A nanobody against a mixed, charged face of an endolysin

The site on this endolysin poses a problem of mixed chemistry. Acidic and basic side chains lie among nonpolar ones on its helices and loops, so a binder has to cover greasy surface while accommodating the charges beside it. The structures described here are models, and every verdict on binding comes from computation rather than measurement.

The target sequence is: MIIKPFSAWSPELAADFIEEFEGRKLEAYKCSAGVFTIGVGHTKDVKKGDVITNEEATRLFHLDLHSHARGLAPAIKVPVTKNQFIALLSLAFNIGVANARNSDTVAFLNKHEYQNSADAFMNWRKAGGKVSNGLIRRRSAERELFLKED

The starting nanobody is: QVQLVESGGGLAKPGGSLRLSCVATGTKISINFVGWYRQAPGKDRELVAEITFNGKTDYADSVKGRFTISRDDAKNAVYLQMSDLKSEDTAVYYCNILQFRRPYTPDDANNYWGQGTRVTVSS

Numbering runs sequentially along each chain, without an antibody scheme. At the outset, the binder's CDR1 residue Phe33 rests on target Met122, Asn123 and Arg125. In CDR2, Glu50 pairs with target Arg125 and Lys126, Asp58 with Lys126, and Lys56 with Asp104. CDR3 reaches target Asp119, Met122 and Arg143, and its Tyr104 lies on Ile136 and Arg137. All substitutions are in the binder, each made on the running best.

The first variant, p.Phe100Ala, ranks lower than the start. The CDR3 phenyl ring lies against target Asp119, Met122 and Arg143, and with alanine the model finds no reliable pose. A methyl group is probably too small to fill this space.

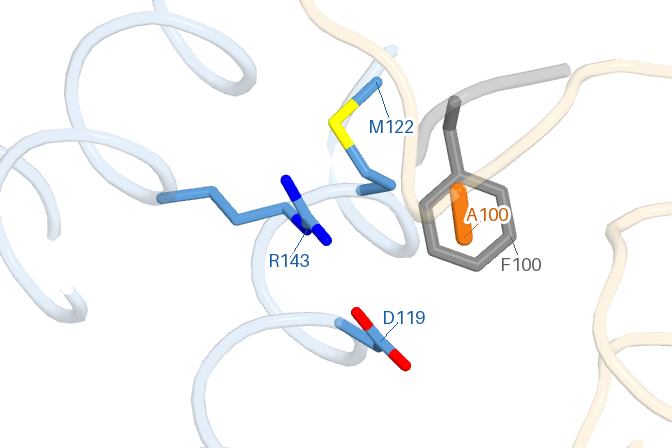
The p.Phe100Ala substitution beside target Asp119, Met122 and Arg143, with the old side chain gray, the new one orange and target residues blue. Each close-up shows one of several predicted models, with close polar atoms joined by dashes; the text counts only contacts that most of the models share.

Next door, p.Arg101Ala is expected to be a weaker binder than the start. The arginine forms a salt bridge with target Asp119 while sitting near the like charge of Arg143. Alanine leaves the pose uncertain, suggesting that the side chain contributes more than any repulsion costs.

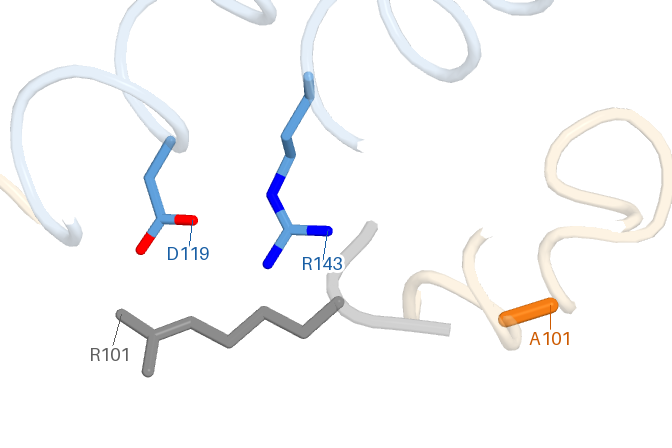
The p.Arg101Ala variant laid onto the earlier pose, with target Asp119 and Arg143.

With p.Phe100Leu, the design comes out ahead in the prediction and becomes the running best. Leucine keeps the packing on target Asp119 and Met122, and the contact with Arg143 becomes a backbone hydrogen bond. Binder Phe53, Lys56 and Arg101 gain packing on target Phe108, Asp104 and Gln115, respectively. A somewhat smaller nonpolar group may let the whole face settle closer.

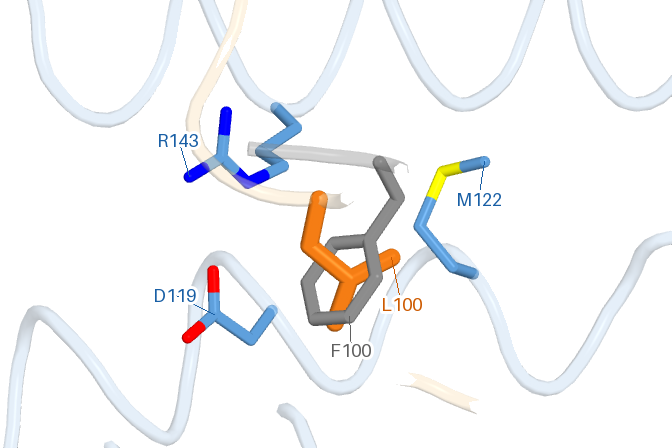
The p.Phe100Leu substitution with target Asp119, Met122 and Arg143.

Further along CDR3, p.Ala109Val ranks higher and is carried forward. Alanine has no persistent contact, whereas valine reaches target Ile136 and Arg137, and binder Pro106 gains a backbone hydrogen bond to Arg137. The branched side chain plausibly suits both the isoleucine and the arginine's aliphatic stem.

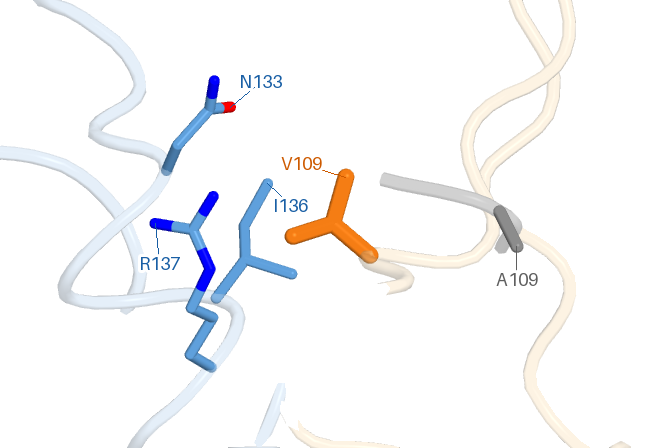
The p.Ala109Val substitution with target Asn133, Ile136 and Arg137, the old binder laid onto the new pose.

Together, p.Pro103Gly and p.Asp107Gly give what is expected to be a stronger binder, and both are kept. Neither original residue holds a steady contact, nor does Gly103, but Gly107 makes a backbone hydrogen bond to target Arg143. The loop's contacts shift: Tyr104 leaves target Arg137 and Ser140, Pro106 trades Arg137 for Gln115, and Arg101 hydrogen bonds to Asn116. Framework Leu47 also meets target Val131. Added backbone freedom could explain this, though neither substitution can be credited alone.

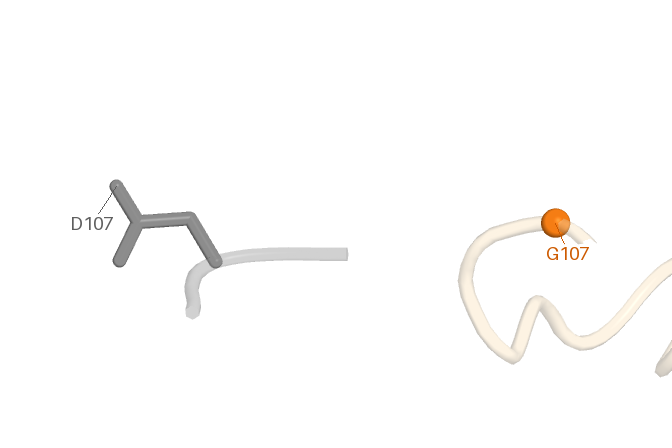
The p.Asp107Gly substitution, the old binder laid onto the new pose, with no target residue near enough to draw.

In CDR2, p.Asn54Val falls far behind the running best in the prediction. Asparagine hydrogen bonds to target Asp104 and leans on Phe108, while the valine variant has no dependable pose. Valine cannot donate that side-chain bond, and its branching may also strain the turn.

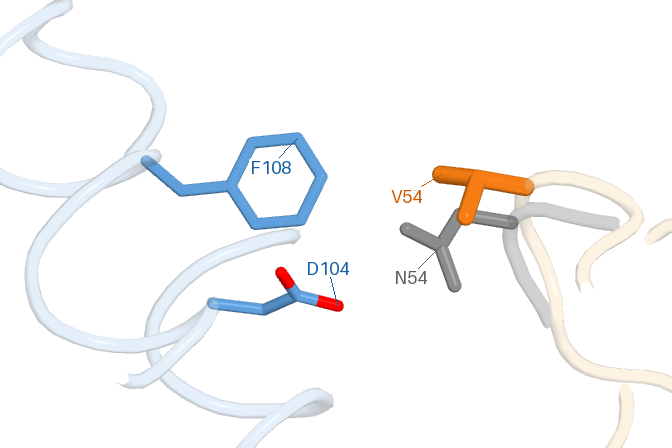
The p.Asn54Val variant laid onto the earlier pose, with target Asp104 and Phe108.

The p.Leu100Val variant ranks level with the running best, so leucine stays. Valine retains target Asp119 and the backbone bond to Arg143 but misses Met122. Binder Asp58 loses its salt bridge to target Lys126, and Arg101 its packing on Gln115. In the framework, Leu47 moves from target Val131 to Lys126 and Gly129, and Asp44 reaches Lys130. These gains and losses appear to cancel.

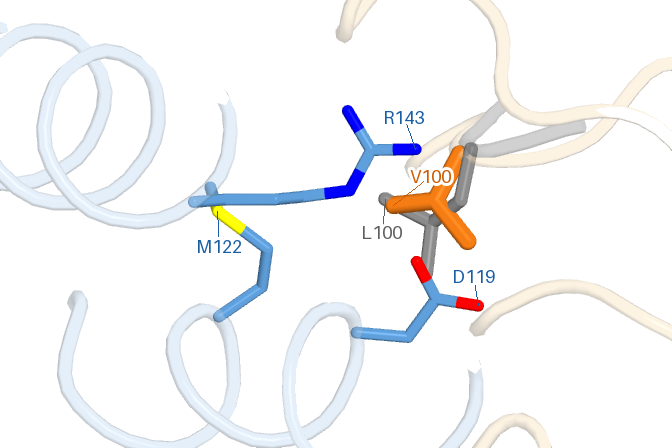
The p.Leu100Val substitution with target Asp119, Met122 and Arg143.

With p.Arg101Gln, the nanobody is expected to be a much weaker binder. Arginine here packs on target Gln115, hydrogen bonds to Asn116 and pairs with Asp119. Glutamine manages only a backbone bond to Arg143, while binder Leu100 and Gly107 lose theirs and Pro106 leaves target Gln115. Taken with the alanine result, this suggests that arginine's reach and charge help organize the loop.

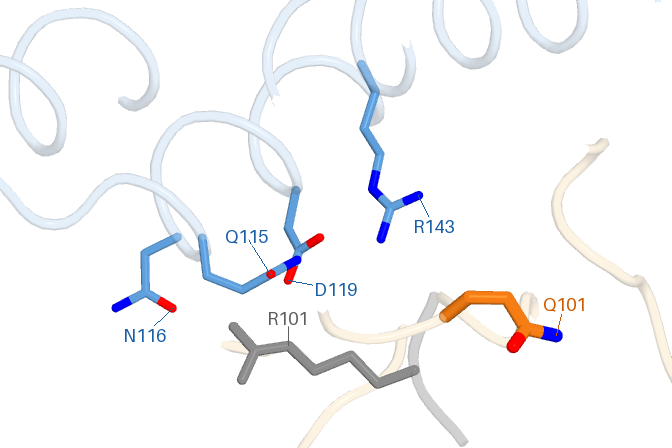
The p.Arg101Gln substitution with target Gln115, Asn116, Asp119 and Arg143.

The p.Gly107Tyr variant ranks far lower than the running best. Tyrosine lies on target Ala141, but glycine's backbone bond to Arg143 is gone. Binder Pro106 and Val109 also come away from target Gln115 and Ser140, respectively. The ring probably prevents the close approach that glycine allows.

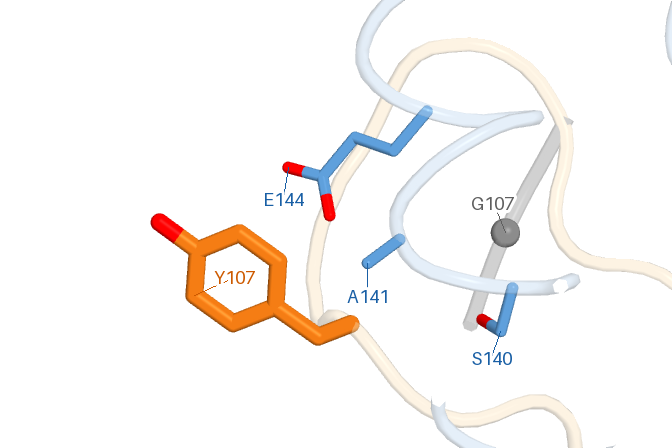
The p.Gly107Tyr substitution with target Ser140, Ala141 and Glu144, the old binder laid onto the new pose.

One residue earlier, p.Pro106Asn comes out about even in the prediction and is not retained. Proline touches target Gln115, whereas asparagine has no lasting partner. Binder Arg102 takes over Gln115 and forms a salt bridge with Asp119, and the backbone bond to target Arg143 passes from Leu100 to Arg101. Binder Phe53 and Asn54 slip off target Phe108, perhaps offsetting the gains.

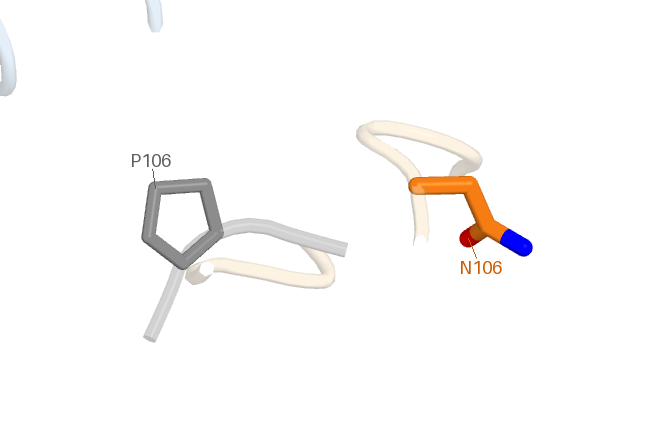
The p.Pro106Asn substitution, the old binder laid onto the new pose, with no target residue within drawing range.

The p.Leu100Gln variant is expected to be a far weaker binder than the running best. Leucine's contacts with target Asp119, Met122 and Arg143 give way to an unresolved pose. Glutamine is similar in size, so the likely trouble is a polar amide where nonpolar packing is needed.

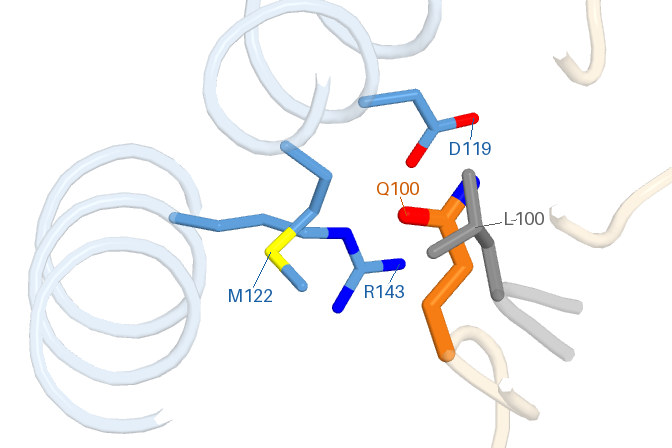
The p.Leu100Gln substitution with target Asp119, Met122 and Arg143.

Combining p.Phe33Gln and p.Leu100Arg puts the design far behind in the prediction, with no trustworthy pose. Both original side chains cover target Met122, with Phe33 extending to Asn123 and Arg125, and Leu100 to Asp119 and Arg143. Polar replacements probably serve this patch poorly, and the new arginine could repel Arg143, but the two effects cannot be separated.

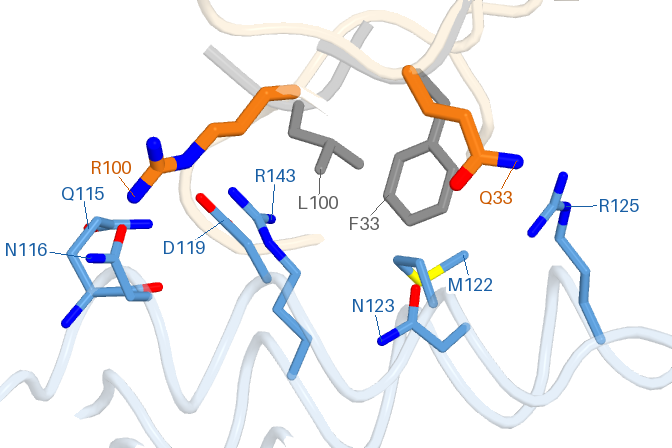
The p.Phe33Gln and p.Leu100Arg variant laid onto the earlier pose, with target residues including Asp119, Met122, Arg125 and Arg143.

In CDR3, p.Asp108Gly ranks far higher and becomes the running best. Aspartate has no stable contact, and glycine only grazes target Arg143. Around it, binder Arg102 packs on target Gln115 in place of Arg101, and Gly103 makes a backbone hydrogen bond there. Leu100 leaves target Met122 and cedes its Arg143 bond to Arg101. The local contacts hardly explain so large a gain. Greater flexibility, or removal of an acid near target Glu144, may contribute.

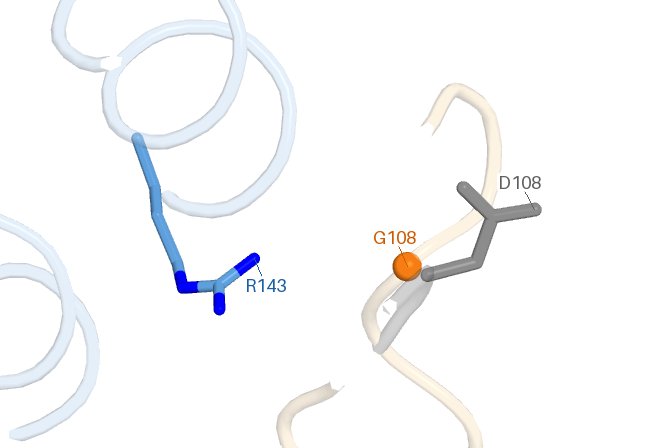
The p.Asp108Gly substitution with target Arg143.

The pair p.Phe53Asn and p.Val109Ala is expected to make a much weaker binder. Phe53 spans target Phe108, Asn116, Asp119 and Ala120, whereas asparagine offers just a hydrogen bond to Asp119. Val109 now lies on target Met122, Ser140 and Arg143, of which alanine keeps only Met122. Binder Leu100 gains packing on target Arg143, but Phe33 loses Arg125. Reduced nonpolar coverage is the likely cost. Valine's earlier advantage over alanine implicates position 109, although each substitution's share here is unknown.

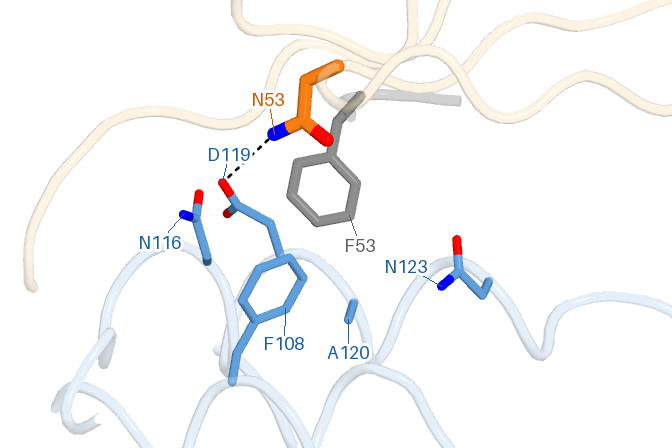
The p.Phe53Asn substitution with target Phe108, Asn116, Asp119, Ala120 and Asn123.

With p.Gly108Leu, the design ranks far below the running best. Glycine's light touch on target Arg143 becomes an equally faint one on Glu144, and binder Tyr104 loses its seat on target Glu144, Leu147 and Lys148. Since both aspartate and leucine trail glycine, having no side chain seems to matter more than merely removing a charge.

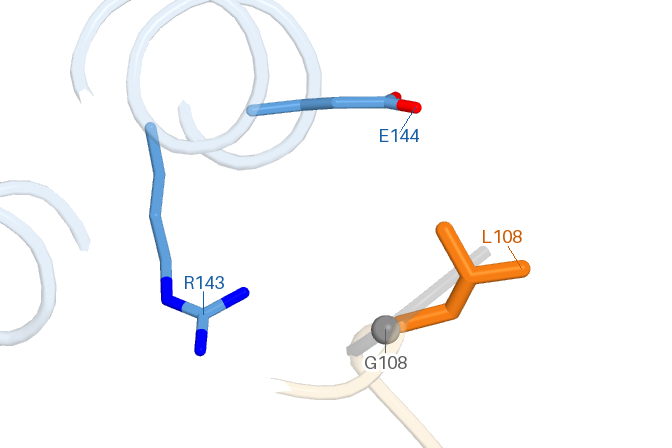
The p.Gly108Leu substitution with target Arg143 and Glu144.

The best design overall carries p.Phe100Leu, p.Pro103Gly, p.Asp107Gly, p.Asp108Gly and p.Ala109Val. It ranks far higher than the start, and its interface is confidently modelled.

Its sequence is: QVQLVESGGGLAKPGGSLRLSCVATGTKISINFVGWYRQAPGKDRELVAEITFNGKTDYADSVKGRFTISRDDAKNAVYLQMSDLKSEDTAVYYCNILQLRRGYTPGGVNNYWGQGTRVTVSS

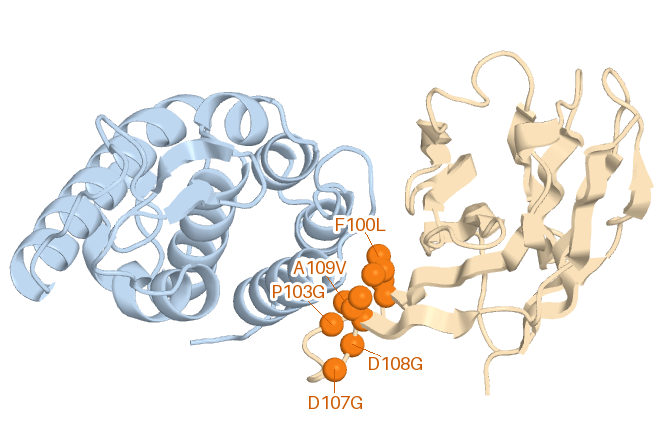
The final complex, with the target pale blue, the binder pale orange and side chains that differ from the start as orange spheres.

For this target, the predictions favor nonpolar cover around Met122 and Asp119, supplied by binder Phe33, Leu98, Val109 and a medium-sized aliphatic residue at 100, either leucine or valine. Binder Phe53 covers target Phe108 and Ala120, Tyr104 lies along Glu144, Leu147 and Lys148, and Leu47 meets Val131. Salt bridges from binder Glu50, Asp58 and Lys56 to target Arg125, Lys126 and Asp104 complete the final model, though those binder positions are never varied.

The predictions also favor keeping binder Asn54 and Arg101, even though the final model shows the former only packing on target Phe108 and the latter only making a backbone bond to Arg143. They prefer a glycine-rich CDR3, with glycine at 108 and the pair at 103 and 107, apparently so that the loop can approach target Gln115 and Arg143. They weigh against alanine or glutamine at 100 or 101, valine at 54, and bulky side chains at 107 or 108.